# Substitutions in a minibinder against aspartate aminotransferase

A cysteine on a strand, flanked by two phenylalanines, marked the site on this bacterial aspartate aminotransferase where an 87-residue minibinder was modelled. All structures and binding outcomes here are computational predictions, and none comes from an assay.

Target sequence: MAYAEFLENRDAYTRLWEFYQEKRDRFLSLIAESRFEVIPCHGTYFQMLGYGAISDVPDIEFARQMITTEGVAAIPPSVFYSTGDDYKVLRFCFAKKDDTLMEAAERLCRI

Starting binder: GKIAELLKRLSELAEEAKEKGGENPEEVEKLIDEVFNVLEQIRKERAKEKAEDESLDEYEFGVNPIISVYIKAIFSQMPKNVIALAV

Backbone model:
Amino acid sequence: MAYAEFLENRDAYTRLWEFYQEKRDRFLSLIAESRFEVIPCHGTYFQMLGYGAISDVPDIEFARQMITTEGVAAIPPSVFYSTGDDYKVLRFCFAKKDDTLMEAAERLCRI
Amino acid sequence: GKIAELLKRLSELAEEAKEKGGENPEEVEKLIDEVFNVLEQIRKERAKEKAEDESLDEYEFGVNPIISVYIKAIFSQMPKNVIALAV
């Protein structure tokens, strides 16, 4: 009983991982021409993108500027680190509808 | 406690976003500043709780499911021209 459910749950995790991997790959393909740097990571729903080639401002300020000037909201990770460390990266959620990802990517490519 | 007060403040900011969304750029920027300031305060309070209860450190980048719900609620009230990839 429990062993069979464990195996079924393992397959579900594999399919979910593949689904989000496909979403991540699509998002990365859409922004390939942008000035953002892809930071390798294994997050399931999030991709870290470096913006150091674009600007030297703190991640909170860059996130604010992106909302007000480009209309794309992403998380500046320094607000979540206990040390407040700022690596000039933003965290993007790619678990979104394809239409949403396409429009956001177009905006990110214009930065 | 303190985190509960901060979560209530996020809820209030979500209501403000509904009232102010997209009409005044300065008000939108102020709202964004307040959201990020509250998130930073939550981060600091969670660091205190982590020191007292190691089991609370479940998220790689400090994102809590409850906080994510409020962030999503706030950004869903932003002007339609803002695409939220934050959560």
């Amino acid at each position: 009983m429990a062993y069979a459910e464990f195996l079924e749950n393992r397959d579900a995790y594999t399919r979910l991982w593949e689904f989000y991997q496909e979403k991540r790959d699509r998002f990365l393909s859409l922004i390939a021409e942008s000035r953002f740097e892809v930071i390798p990571c294994h997050g399931t729903y999030f991709q870290m993108l470096g913006y150091g080639a674009i600007s030297d401002v703190p991640d909170i300020e860059f996130a604010r500027q992106m909302i007000t000037t480009e209309g794309v909201a992403a998380i500046p990770p320094s607000v979540f680190y206990s040390t407040g460390d700022d690596y000039k990266v933003l965290r993007f959620c790619f678990a979104k509808k394809d239409d949403t990802l396409m429009e956001a990517a177009e905006r990110l490519c214009r930065i | 406690g303190k985190i509960a007060e901060l979560l209530k403040r996020l809820s209030e900011l979500a209501e403000e976003a509904k009232e102010k969304g997209g009409e005044n750029p300065e008000e939108v920027e102020k709202l964004i500043d307040e959201v990020f300031n509250v998130l930073e305060q939550i981060r600091k309070e969670r660091a205190k709780e982590k020191a007292e209860d190691e089991s609370l450190d479940e998220y790689e980048f400090g994102v809590n499911p409850i906080i994510s719900v409020y962030i999503k609620a706030i950004f869903s009230q932003m002007p339609k021209n803002v695409i939220a990839l934050a959560v």

In the starting model, the binder's second helix lay against target A63, I67 and P76, and its third helix reached target I67 and A73. Its C-terminal tail made backbone hydrogen bonds with target G71, A73 and that cysteine, C93. Each mutant was made from the incumbent, the best design so far, and compared with it. Residues belong to the binder unless identified as the target's.

## F36→I + E40→T

In the second helix, F36 rested on target A63, I67 and P76, while E40 had no steady partner. Predicted affinity decreased, and the mutant could not be placed reliably. A shorter, β-branched isoleucine may have covered that nonpolar patch less well than the ring, though threonine could also have weakened the helix.

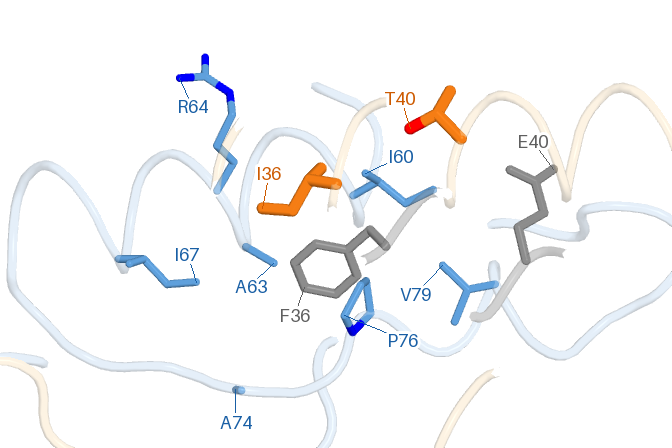
F36→I + E40→T near target A63, I67 and P76, with old side chains gray, new ones orange and target residues blue. Each close-up shows one of several predicted models, with close polar atoms joined by dashes; some don't hold up in repeat predictions, and the text doesn't count them.

## E40→G + L85→K

E40 was again exchanged, now with the tail's L85, which nestled among target F27, V72, F92, K96 and A104. The mutant ranked lower, with no dependable pose. Burying a charge in this largely hydrophobic pocket was a likely cost, but so was putting glycine in a helix.

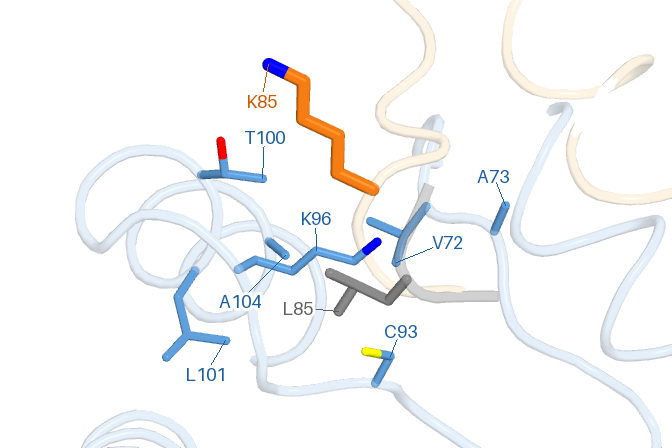
L85→K among target V72, C93, K96 and A104.

## F61→Q + I71→V

The loop residue F61 leaned on target M48 and Y81, and I71 in the third helix grazed target I75. The pair was predicted to be neutral and was not kept. The aromatic contact may have been dispensable, although the mutant's placement was too uncertain to say.

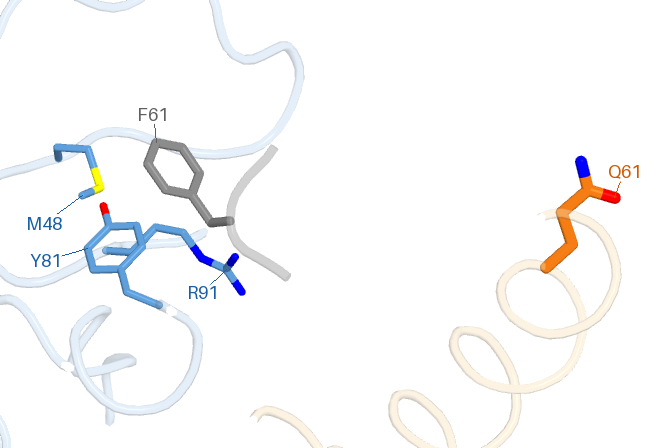
F61→Q laid onto the incumbent's pose, beside target M48, Y81 and R91.

## I83→N + V87→F

In the tail, I83 lay against target E103, A104 and R107 and paired its backbone with target G71 and A73; V87's backbone bonded to target K96. The ranking was essentially unchanged, so the incumbent stayed. Those backbone bonds survived, N83 traded some packing for a hydrogen bond to the backbone of target T100, and F87 reached target I75. The main chain seemed to do much of the work here.

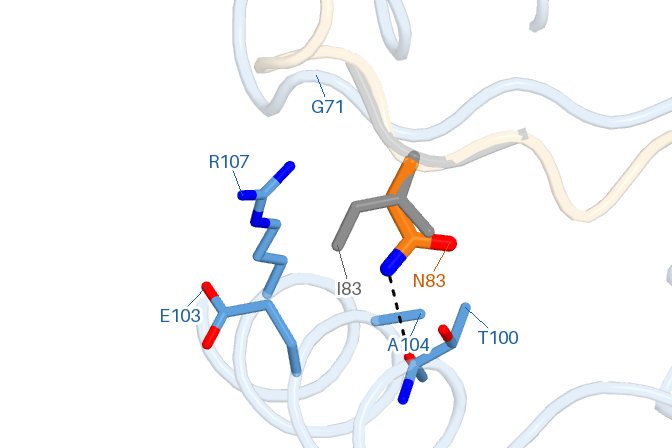
I83→N near target T100, E103, A104 and R107.

## G62→E + V63→A

At the entrance to the third helix, G62 brushed target F80, and V63 brushed target F80 and R91. Predicted affinity held level, and neither substitution was retained. No trustworthy pose emerged, but such marginal contacts probably left little to lose.

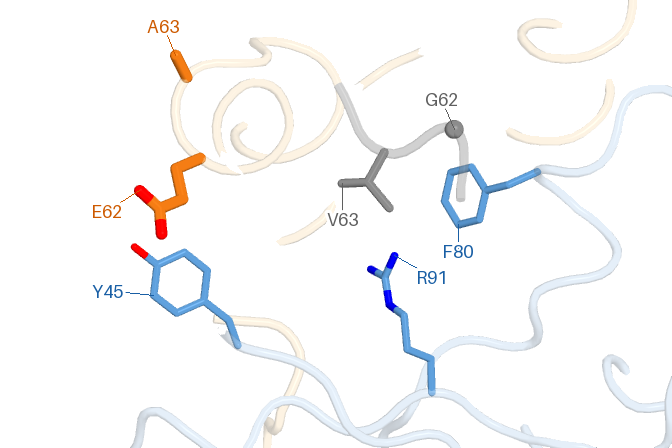
G62→E + V63→A laid onto the incumbent's pose, near target Y45, F80 and R91.

## A84→W + A86→L

A84 skimmed target A73 and K96, while A86 paired its backbone with target A73 and fitted against target A74 and I75. Enlarging both was predicted to be deleterious. The binding mode became uncertain, perhaps because a tail lying so close to the target had little room for bulk.

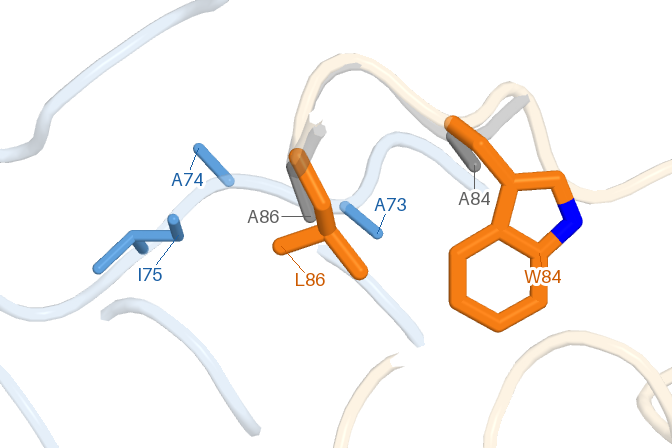
A84→W + A86→L beside target A73, A74 and I75.

## I83→E + L85→M

I83 lay along the target helix bearing E103 and R107, and L85 occupied the hydrophobic pocket. This mutant ranked alongside the incumbent without replacing it. E83 formed a salt bridge with target R107 but sat near the like charge of target E103, effects that may have cancelled. M85 kept the backbone bonds and most pocket contacts and reached target L101, apparently a fair substitute for leucine.

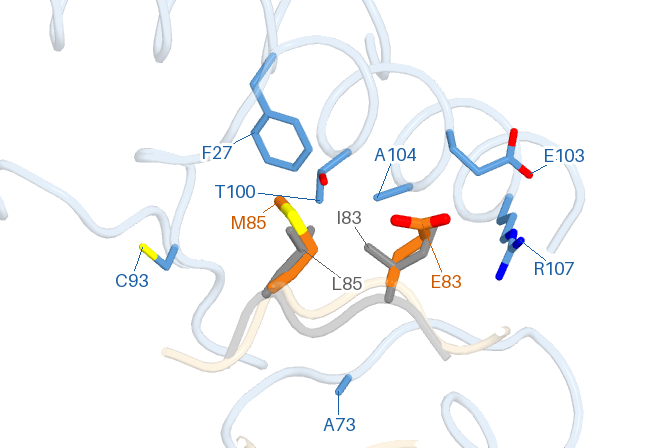
I83→E + L85→M with target F27, C93, E103 and R107.

## R43→W + V82→S

R43 in the second helix touched target G84, and V82 in the tail sat on target I67 and G71. Predicted affinity decreased, and no pose could be trusted. Tryptophan may have crowded the target loop, or serine may have given up useful nonpolar contact.

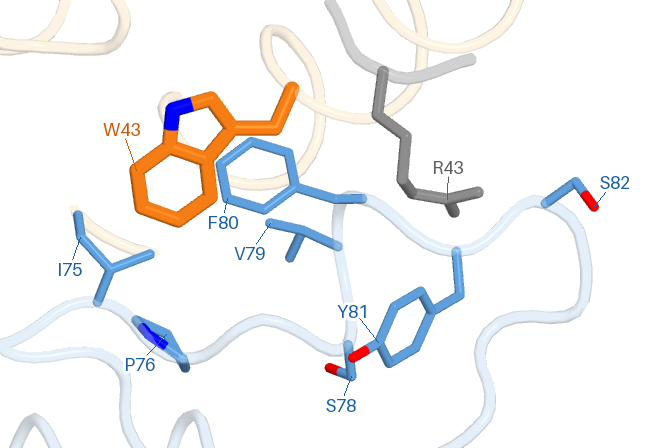
R43→W near target P76, S78, V79 and S82.

## I83→S + V87→W

I83 supplied packing against target E103, A104 and R107, and V87 a backbone bond to target K96. The mutant ranked lower and lacked a well-defined pose. Since asparagine and glutamate had been tolerated at 83, and phenylalanine at 87, serine was possibly too small or tryptophan too large.

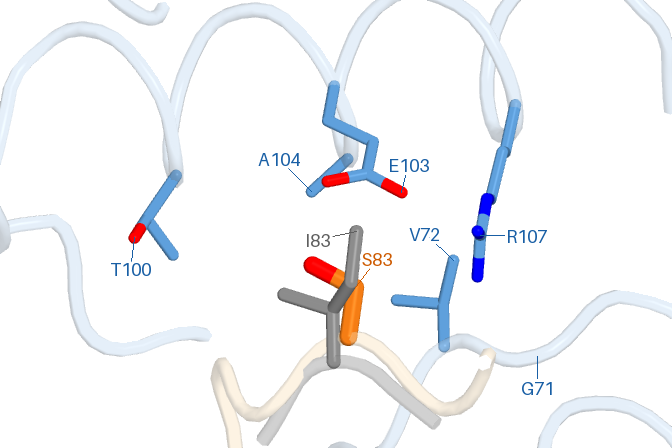
I83→S beside target E103, A104 and R107.

## I32→L + G62→E

I32 in the second helix contacted target I67, while G62 only just reached target F80. The combination was predicted to be neutral, leaving the starting design in place. L32 preserved the contact, as might be expected of a similar hydrophobe, and E62 found no steady partner. Elsewhere, R43 bonded to the backbone of target G84 and I71 met target F80, without evident benefit.

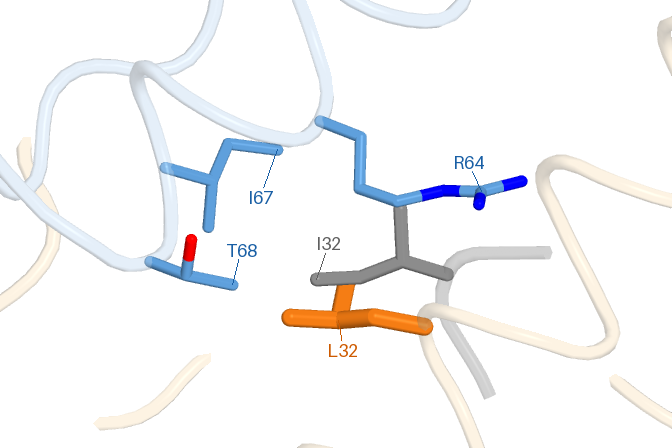
I32→L next to target R64, I67 and T68.

## L56→I + G62→D

Both positions lay in the loop between the second and third helices, where L56 had no lasting target contact and G62 grazed target F80. Predicted affinity increased, and this mutant became the incumbent.

Neither new residue engaged the target steadily, but L39 now met target I60, I42 met target V79, and R43 bonded to the backbone of target G84. The altered loop may have helped seat the second helix. Direct contacts did not explain the gain, however, and the R43 bond had also appeared in neutral mutants.

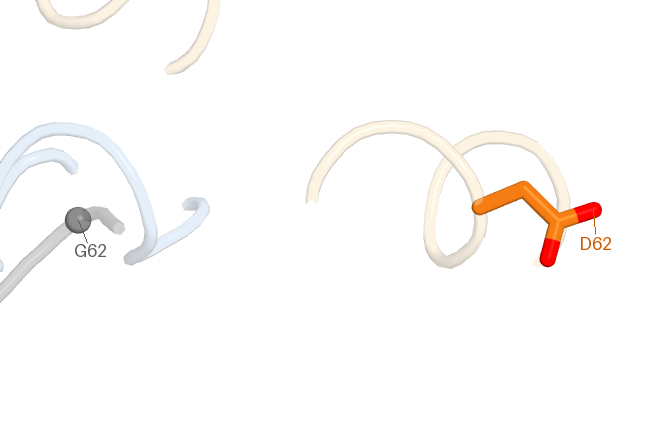
G62→D with the old binder laid onto the new pose and no target residue close enough to draw.

## A47→W + L85→I

A47 in the second helix lightly touched target S82, T83 and G84, and L85 sat in the pocket by target F27 and F92. The mutant ranked far lower, with no credible placement. Isoleucine branches closer to the backbone than leucine or methionine and may have fitted poorly, while tryptophan may have collided with the target loop.

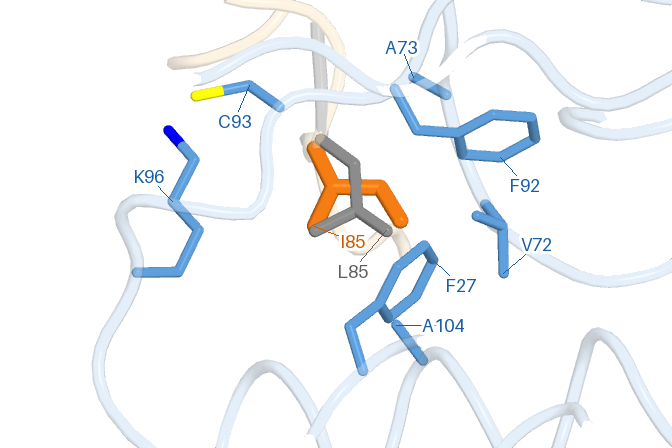
L85→I among target F27, V72, F92 and A104.

## I32→Q + A86→M

In this incumbent, I32 made glancing contact with target R64 and I67, and A86 lay against target A73, A74 and I75. Predicted affinity decreased sharply, and the pose was unresolved. Together with the earlier leucine mutant, this suggested limited space at 86, though neither test isolated that position and the polar glutamine could have contributed.

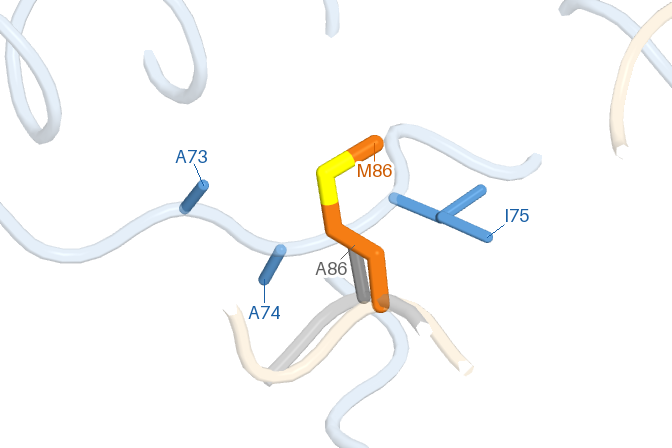
A86→M against target A73, A74 and I75.

## K50→S + L85→F

K50, late in the second helix, rested on target S82, while L85 contacted target F27, V72, F92, K96 and A104. The pair was predicted to be beneficial and was carried forward.

F85 kept the backbone bonds to target A73 and C93 and extended its packing to target C93, F94 and L101, whereas S50 only brushed target S82 and T83. F75, M78 and V87 gained contacts with target A74, I67 and C93, respectively, although A86 lost its bond to target A73 and its contact with target A74. Fuller occupation of the pocket was the likeliest explanation, but serine's share was unknown.

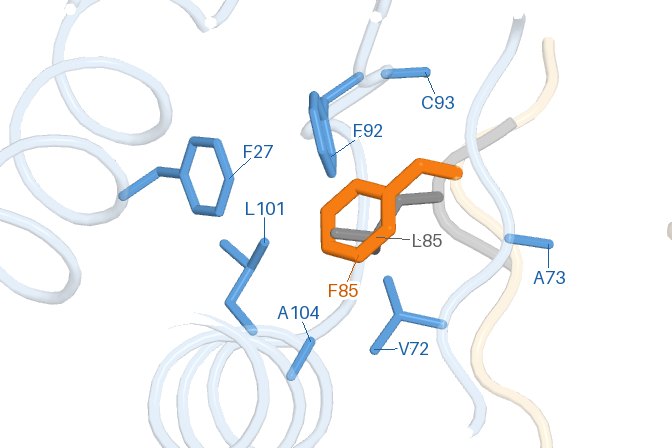
L85→F surrounded by target F27, V72, F92 and L101.

## E54→G + F85→M

E54 was a loop residue with no steady partner, and F85 filled the pocket as far as target F94 and L101. A large decrease in predicted affinity followed. M85 no longer packed against target C93, F94 or L101, and although A86 and V87 regained backbone bonds, the helices lost contacts with target I60, V79 and F80. This supported a preference for the ring, with the caveat that glycine may also have loosened the loop.

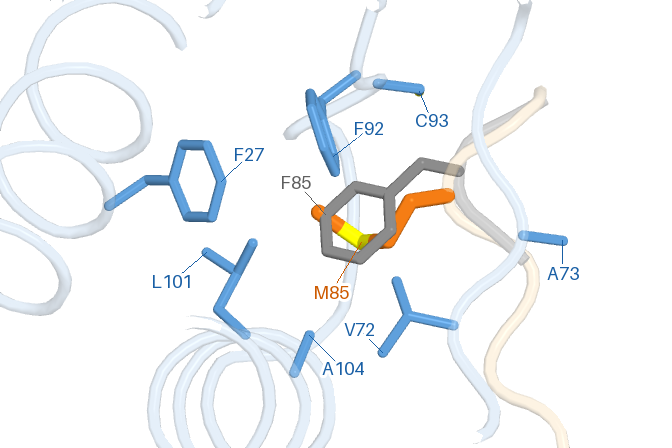
F85→M amid target F27, F92, C93 and L101.

## S68→E + V87→N

S68 in the third helix touched target F80, and the terminal V87 lay on target Y45 and C93. The mutant ranked higher and took over as incumbent.

E68 stayed against target F80 and added a salt bridge to target R91, while N87 made a backbone bond to target K96. I71 also settled on target I75 as M78 left target I67. Glutamate plausibly had both the reach and the charge for this spot, though the two substitutions were not tested apart.

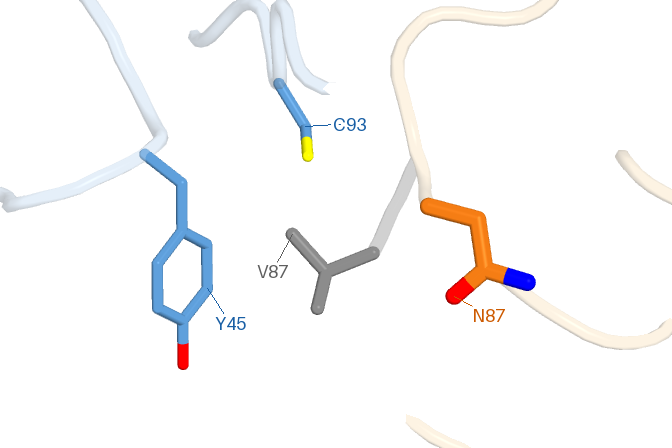
V87→N near target Y45 and C93.

## I32→L + R46→I

Along the second helix, I32 met target I67, and R46 donated a hydrogen bond to the backbone of target V79. The pair was predicted to be strongly deleterious. L32 kept its contact, but I46, whose side chain cannot hydrogen-bond, lay on target S82. L39 parted from target I60, and binder I42 and I67 from target V79. Because I32→L had been tolerated earlier, losing the arginine was the more probable cause.

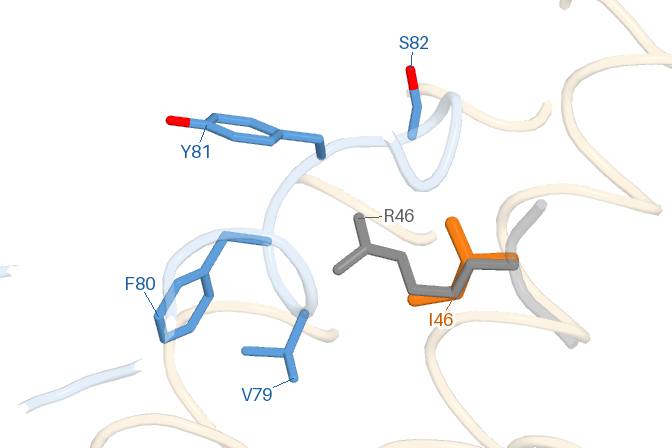
R46→I beside target V79, F80, Y81 and S82.

## F36→Y + L39→G

F36 was bedded on target I60, A63, R64 and I67, with L39 a turn away on target I60 and V79. Predicted affinity decreased steeply, and the complex could not be modelled with confidence. Glycine removed a hydrophobic side chain and probably destabilized the helix; tyrosine's hydroxyl may also have been awkward to bury.

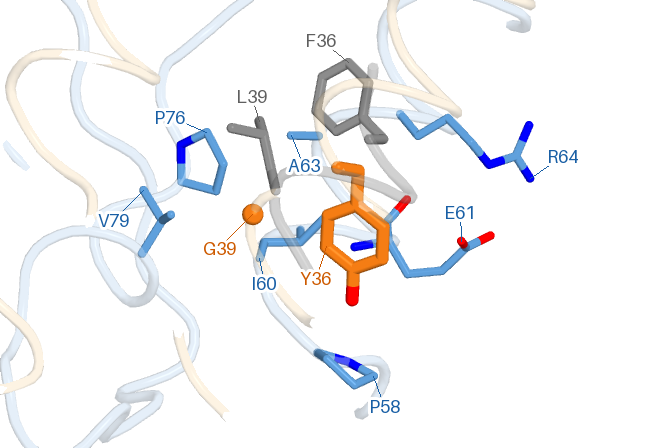
F36→Y + L39→G laid onto the incumbent's pose, near target I60, A63, R64 and V79.

## D33→E + E68→D

D33 in the second helix formed a salt bridge with target R64, as E68 did with target R91. The mutant ranked lower and was set aside. D68 retained both its bridge and its contact with target F80, whereas E33 had no steady partner. The loss therefore seemed to lie at 33, where length may have mattered as well as charge.

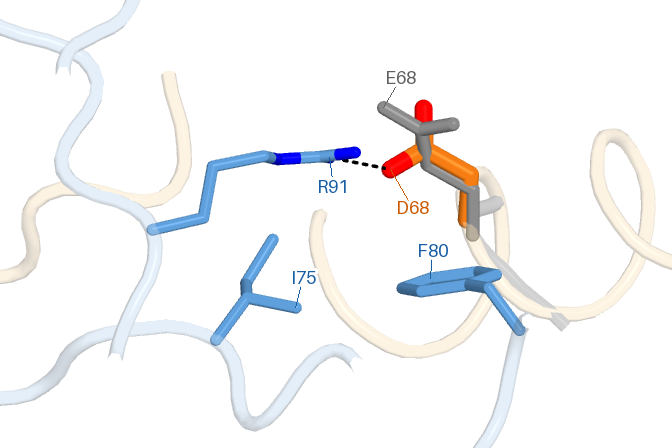
E68→D with target I75, F80 and R91.

## The best design and what the target favored

The overall best design carried K50→S + L56→I + G62→D + S68→E + L85→F + V87→N. It ranked far higher than the start, and its interface was predicted with confidence.

Final binder: GKIAELLKRLSELAEEAKEKGGENPEEVEKLIDEVFNVLEQIRKERAKESAEDESIDEYEFDVNPIIEVYIKAIFSQMPKNVIAFAN

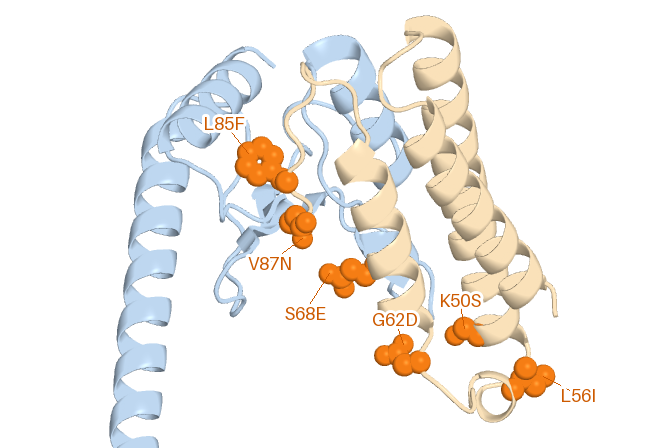
The whole final complex, with the target pale blue, the binder pale orange and side chains that differ from the start as orange spheres.

The predictions favored a tail whose backbone, at 83 and 85, paired with target G71, A73 and C93, and which placed phenylalanine at 85 in the pocket lined by target F27, V72, F92, F94 and L101. Leucine and methionine appeared to serve less well, and mutants with lysine or isoleucine there ranked lower. Alanine was favored over longer side chains at 86, while 83 and 87 accepted some variety.

On the helices, the models favored hydrophobic I32, F36 and L39 over the patch around target I60 and I67, with polar partners around them: aspartate at 33 for target R64, arginine at 46 for the backbone of target V79, and an acidic residue at 68 for target R91. The loop pair I56 and D62 appeared to help indirectly.

Because substitutions always came in pairs, each assignment remained an inference. With that limit, the predictions argued against charge in the pocket, bulky residues at 47, 84 or 86, glycine within the second helix, and removal of the arginine at 46.